Editing a minibinder against a mango pectinesterase inhibitor

The target was the pectinesterase inhibitor 7-like protein of Mangifera indica, possibly a single domain of it: MNTGTSPTLFLLPVLFLFDHRLISALNINAMPSVDFIPSPRPGSQPLTKGSDFIRSSCKCTSYPDLCYASLKAYSSSIHEDPVELACVAIGVSLKKVKKMSSYLANLSRKGDIHSDPRASSALQDCVSLFGDVVDEIQDSLKQMHDLGSAGSSKERLRFLLSNVQTWMSAALTYQETCTDDFDDVADKPLKSDVINKCAYVKKLTSNALALVNDYAEKATS

The starting design was a 65-residue minibinder: MNLEFLPRREQYEVLREISEAQRRVVAAERGAARTEAEGNAMVDAFLRRLDEITGSSSDDSFDDE

Backbone model:
Amino acid sequence: MNTGTSPTLFLLPVLFLFDHRLISALNINAMPSVDFIPSPRPGSQPLTKGSDFIRSSCKCTSYPDLCYASLKAYSSSIHEDPVELACVAIGVSLKKVKKMSSYLANLSRKGDIHSDPRASSALQDCVSLFGDVVDEIQDSLKQMHDLGSAGSSKERLRFLLSNVQTWMSAALTYQETCTDDFDDVADKPLKSDVINKCAYVKKLTSNALALVNDYAEKATS
Amino acid sequence: MNLEFLPRREQYEVLREISEAQRRVVAAERGAARTEAEGNAMVDAFLRRLDEITGSSSDDSFDDE
């Protein structure tokens, strides 16, 4: 690593890397424009524009049914605003990540965990990883609330959104690192419970990132 | 660079370094900087607002109910 350059120069490769690699890594599908039907009409209620907006926006995510289910209660708050949609999705993810963090901390304090050194080690690492997940998602939400500071500058807006994309992608990777650490742990109910809970929370984080990516592409094109 | 082809632990290490570097740049460039405590309070208020909309408490579980 070359540290003889300015911090600004170091950041240019980071922004480029995030824009090309992480968006590609999330496998945001090429939109099948043929499948984009303007309106579902039979029996639908025309005054549910907020719910239609959420459902349509969720098509860009890897878990569209979960995306809609987790966000539909906030339709009135979202008001068809893609920024608010992303903020709410990040917030929903953060609530569950905080719950996961507390769950892991409680497990690490139980006395019988010490009888399985591999489980104890994996759990301690996951506690640390999920602390970092909370920090990344909190920073992402703070940045989303500061998007107005870009004014009319698309370049500034792209920079602020790229920070969110990087921090949310890091949050996903940290969650995956936690589940990977359990690979060598015996298949007992503790392992299954951790893996299943983490899988659910990862999906919420993944969906939130996809909504940020979709907004960033549309807003800075 | 495609981070997906790296082993997971290396992906973690790279993303942690990038994240910390971006955090430092944002802090240096923020101008009318909000303190970390103020930012945390804003996030907590936003999460409380989400709970109020659904009628949930802050102790909502992902698999406890």

All structures, and every gain, loss or neutral effect described here, were computed rather than measured.

The binder lay against the target with two helices and a tail. Helix 1 ran past target W167 and Y174, pairing arginines with nearby acidic residues. Helix 2 set F46, L47 and L50 against the surface around target V88 and G91, and the tail reached target K99 and Y200. Each variant was compared with the parent sequence, meaning the best design up to then. Edits always refer to binder residues.

1. R9K, G39A and I53M changed an arginine salt-bridged to target D125 and D181, a glycine grazing target K142, and an isoleucine resting on target Y74. In this model, the edits appeared to leave the binder worse at binding the target. K9 kept the bridges, A39 packed on K142, and M53 added target S77. Binder R8 stopped packing on target D180, but the contacts offered no clear explanation.

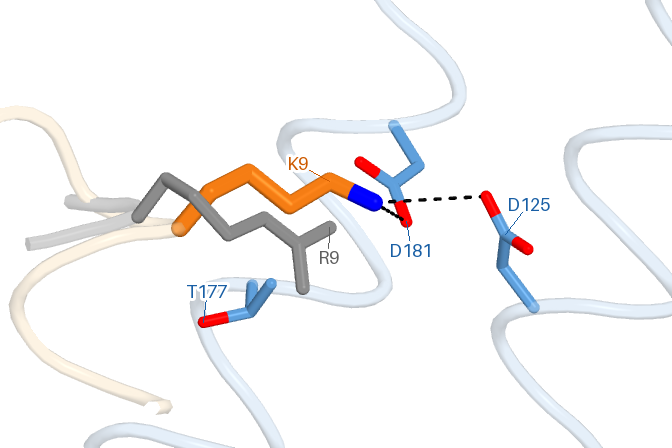
R9K near target D125, T177 and D181, with the old side chain gray, the new one orange and target residues blue. These views use one predicted model apiece and draw its polar contacts as dashes; a bond that most other predictions lack is treated as absent in the text.

2. E29A, V43K and L50P came together. E29 had paired with target R156, V43 had packed on target L141 and K142, and L50 on target Y74, V88, G91 and K95. The substitutions sharply reduced predicted affinity, and no reliable pose emerged. Proline may have distorted helix 2, though a lysine beside K142 or the missing acid could also have mattered.

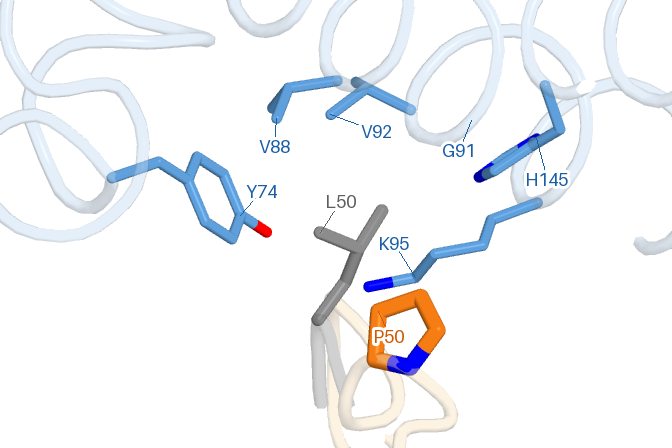
L50P, overlaid on the parent's pose, with target Y74, V88, G91 and K95.

3. Q11Y and M42F replaced a glutamine brushing target T173 and a methionine lying on target K142 and H145. This variant might well bind less tightly than the parent sequence, by the model's estimate. Y11 packed on T173 and F42 on target L141 and H145, but the pose shifted and binder D44 lost its bridge to target K98. Accommodating the rigid rings may have displaced the helices.

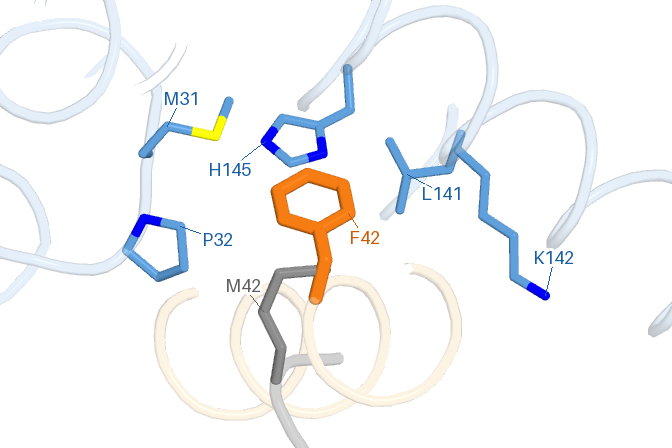
M42F beside target L141, K142 and H145.

4. D60R and F62M altered the tail, where D60 had skimmed target K96 and K99 and F62 had packed on target K99, M100, K197 and Y200. For binding, the pair was predicted to be neutral. Neither new residue held a steady contact, which suggested that F62 contributed less than its packing implied.

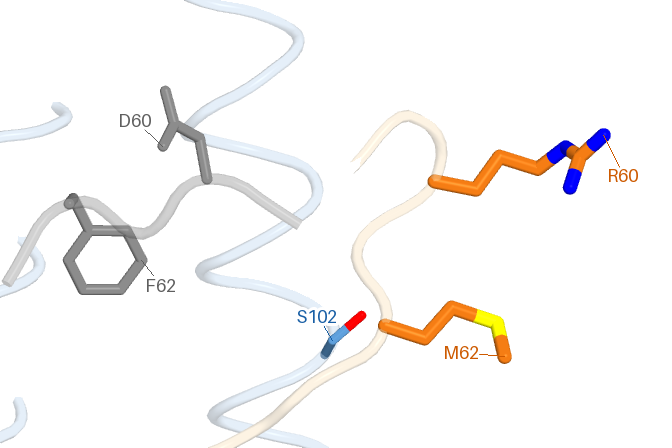
F62M and D60R near target S102, with the old binder overlaid on the new pose.

5. A21V changed a residue with no lasting target contact, and N40W one hydrogen-bonded to target K142. In the model, they appeared to leave the binder much worse at binding. V21 still made no steady contact, while W40 packed on target Q138 without the hydrogen bond. Tryptophan was perhaps too bulky for this polar spot, although valine's weaker helix preference could have contributed.

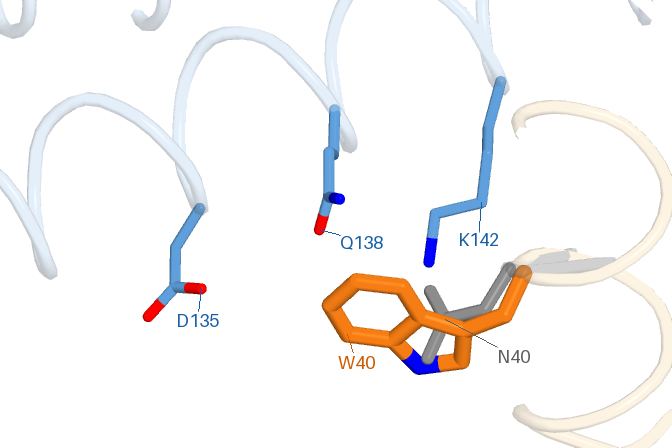
N40W among target D135, Q138 and K142.

6. V26L and F46L replaced a valine on target F159 and a phenylalanine nestled among target C87, V88, L141 and H145. The substitutions greatly reduced computed affinity. L26 met target W167, and L46 retained only L141. Leucine probably underfilled the space the ring had occupied, though crowding at position 26 was also possible.

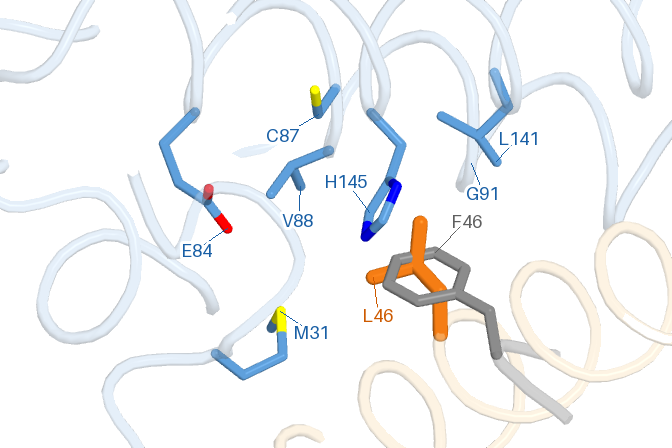
F46L with target C87, V88, L141 and H145.

7. L47K came with F62H. L47 had lain against target G91, L94, K95 and K98, and F62 against the patch around target M100 and Y200. This variant was expected to bind far less tightly than the parent sequence, and it had no dependable pose. Since variant 4 had tolerated losing F62, suspicion fell on L47K, which put a positive charge between target lysines.

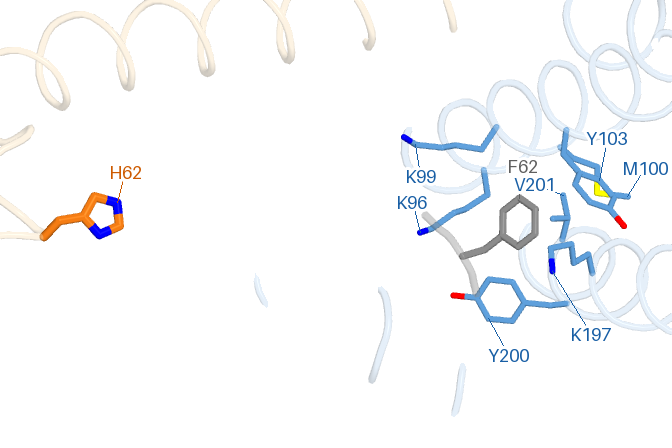
F62H, overlaid on the parent's pose, with target K99, M100, K197 and Y200.

8. M1V and E4Q changed N-terminal residues that had no steady hold on the target. For predicted binding, they were neutral. V1 only brushed target L22, and Q4 target A25, probably too lightly to matter.

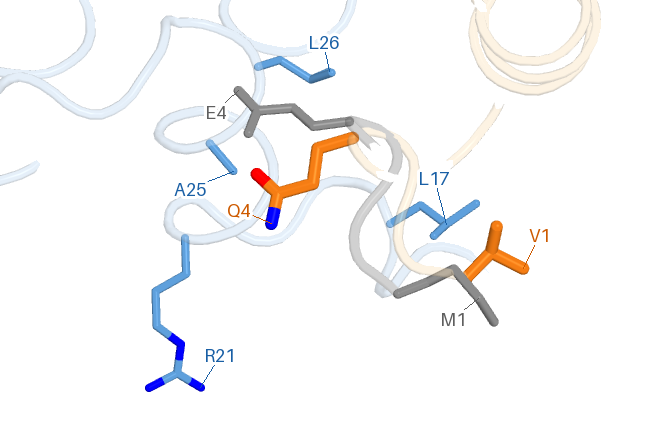
M1V and E4Q near target L17, R21, A25 and L26.

9. R16N and D51S replaced an arginine grazing target D132 and Y174 and an aspartate salt-bridged to target K95. In this model, the binder appeared to become worse at binding. N16 made a backbone hydrogen bond with Y174, and S51 hydrogen-bonded to K95. These uncharged links may have been poor substitutes for attraction between opposite charges.

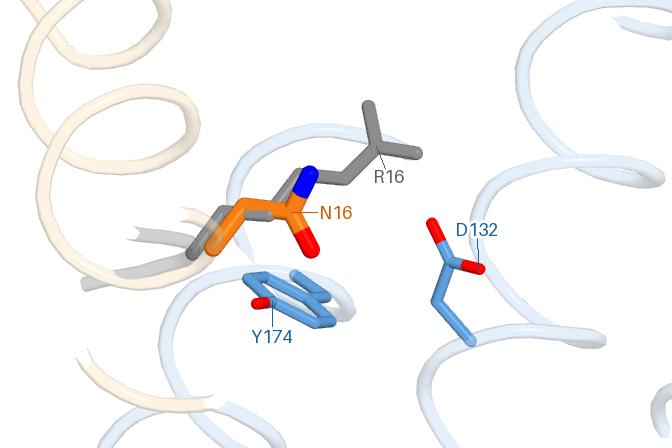
R16N beside target D132 and Y174.

10. R34Y, D63Y and E65Q came together. R34 had formed a salt bridge with target D146, D63 one with target K197, and E65 had no steady partner. The substitutions enhanced predicted affinity, and this variant became the parent sequence. Y34 grazed target K142, Y63 packed on target Y200, and Q65 skimmed target S70, V92 and Y200. Binder F62 and D64 gained backbone hydrogen bonds with target K96, and binder V26 settled on target W167. Aromatic packing may have steadied the tail better than an exposed salt bridge, but no edit was tested alone.

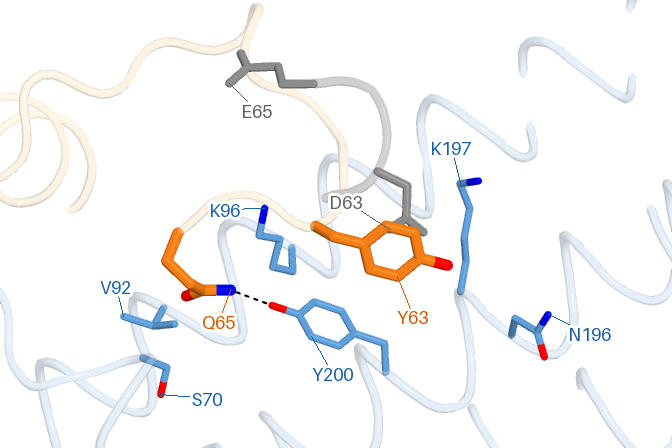
D63Y and E65Q with target S70, K96, K197 and Y200.

11. L3E, F46M and L47R changed a leucine on target V14 and the neighbouring helix 2 residues seated around target V88 and G91. The model suggested that this variant might well bind far less tightly than the parent sequence. E3 and R47 had no steady contacts, M46 kept only target C87 and L141, and binder D44 lost target K98. As in variants 6 and 7, losing the ring at 46 or placing a positive charge at 47 was the likely problem.

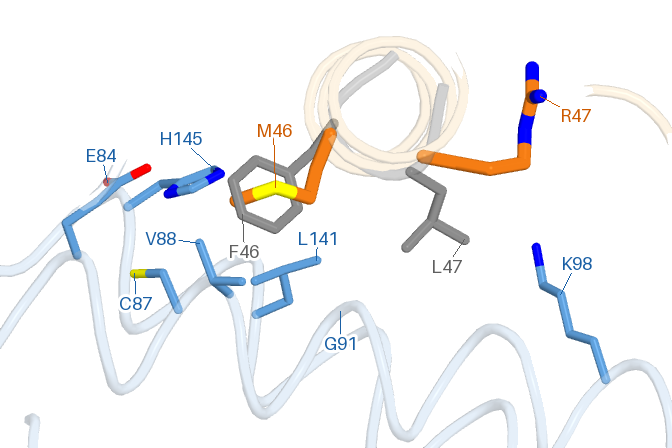
F46M and L47R with target C87, V88, G91, K98 and L141.

12. E4D, R8T and Q65E were combined. E4 had no steady contact, R8 had bridged to target E176 and D180 and packed on target T177, and Q65 had lightly touched the region around target S70. For binding, the set was computed to be neutral. The pose shifted, T8 packed on the same patch and hydrogen-bonded to D180, D4 stayed free, and E65 grazed target A69. A new bridge from binder R30 to target D139 may have helped offset those R8 had made.

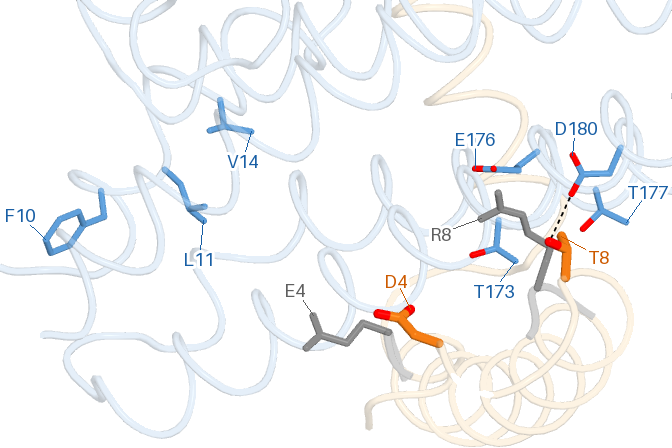
R8T and E4D, with target T173, E176, T177 and D180 among the residues shown.

13. E4R, R49H and D51W replaced two residues then lacking steady contacts and the aspartate paired with target K95. In this model, they appeared to leave the binder much worse at binding, with no trustworthy pose. As in variant 9, losing the acid at 51 was a plausible cause, here with added bulk, but the other edits could not be excluded.

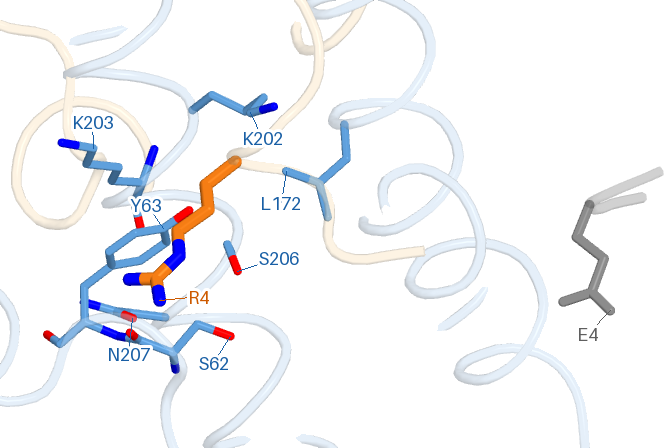
E4R, overlaid on the parent's pose, near target Y63, K202 and K203.

14. Y12F, L15Y and S19P all fell in helix 1. Y12 had packed on target L129 and Y174, L15 on target A170 and T173, and S19 had hydrogen-bonded to target E136 and W167. The substitutions reduced predicted affinity. F12 added T173 and target T177, but Y15 lost steady contact and P19 merely packed on A170. The pose shifted, separating binder R8 from target E176. Proline may have bent the helix, or tyrosine may have been too large for the leucine's place.

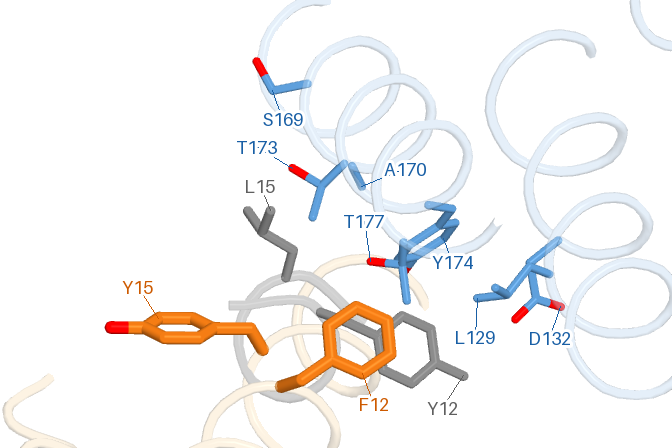
Y12F and L15Y with target L129, A170, T173 and Y174.

15. V26A and A27K changed a valine resting on target W167 and an alanine with no steady contact. This variant was predicted to bind more tightly than the parent sequence, and replaced it. A26 still packed on W167, and K27 just reached target D139. Binder Q22 gained a hydrogen bond to W167, while binder R16 and R23 gained packing on target Y174 and E136, respectively. A smaller residue may have let helix 1 settle closer, and lysine suited the acidic surface, but their contributions were not separated.

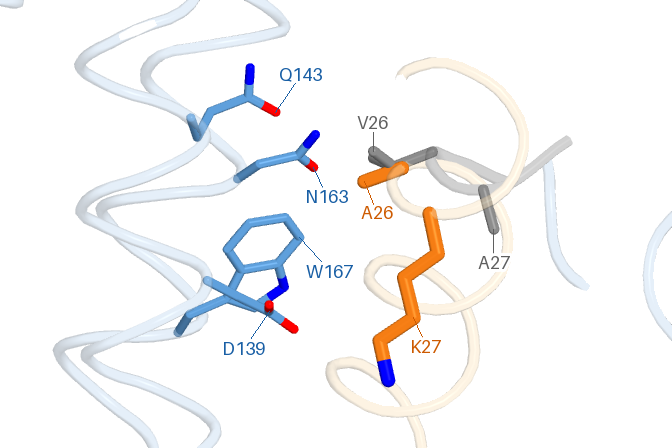
V26A and A27K with target D139, Q143, N163 and W167.

Variant 15 was the best design overall, carrying V26A, A27K, R34Y, D63Y and E65Q. Its interface was modelled with confidence, and its predicted binding was far better than the starting design's.

Final sequence: MNLEFLPRREQYEVLREISEAQRRVAKAERGAAYTEAEGNAMVDAFLRRLDEITGSSSDDSFYDQ

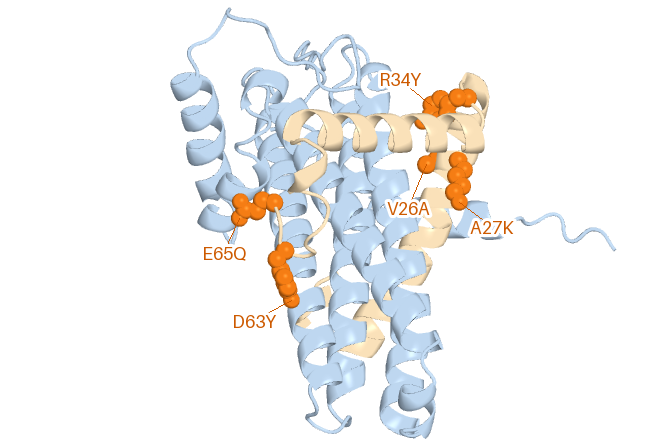
The final complex, with the target pale blue, the binder pale orange and side chains that differ from the start as orange spheres.

Because edits always came in groups, preferences at single positions remained inferences. On helix 2, the predictions favored a hydrophobic centre of F46, L47 and L50, supported by M42 and V43, against the surface spanning target V88, G91 and L141. Around it, they favored polar N40 facing target K142 and acidic D44 and D51 facing target K98 and K95.

On helix 1, they favored Y12 and L15 against target Y174 and A170, a small residue at 26 beside target W167, and basic residues such as R9 and R23 toward the target's acids. Tyrosines at 34 and 63, the latter on target Y200, accompanied a predicted gain, while positions 1, 8, 60, 62 and 65 tolerated the changes in the neutral variants. The predictions argued against proline within either helix, a positive charge at 47, a smaller or more flexible residue at 46, and large rings at 15, 40, 42 or 51.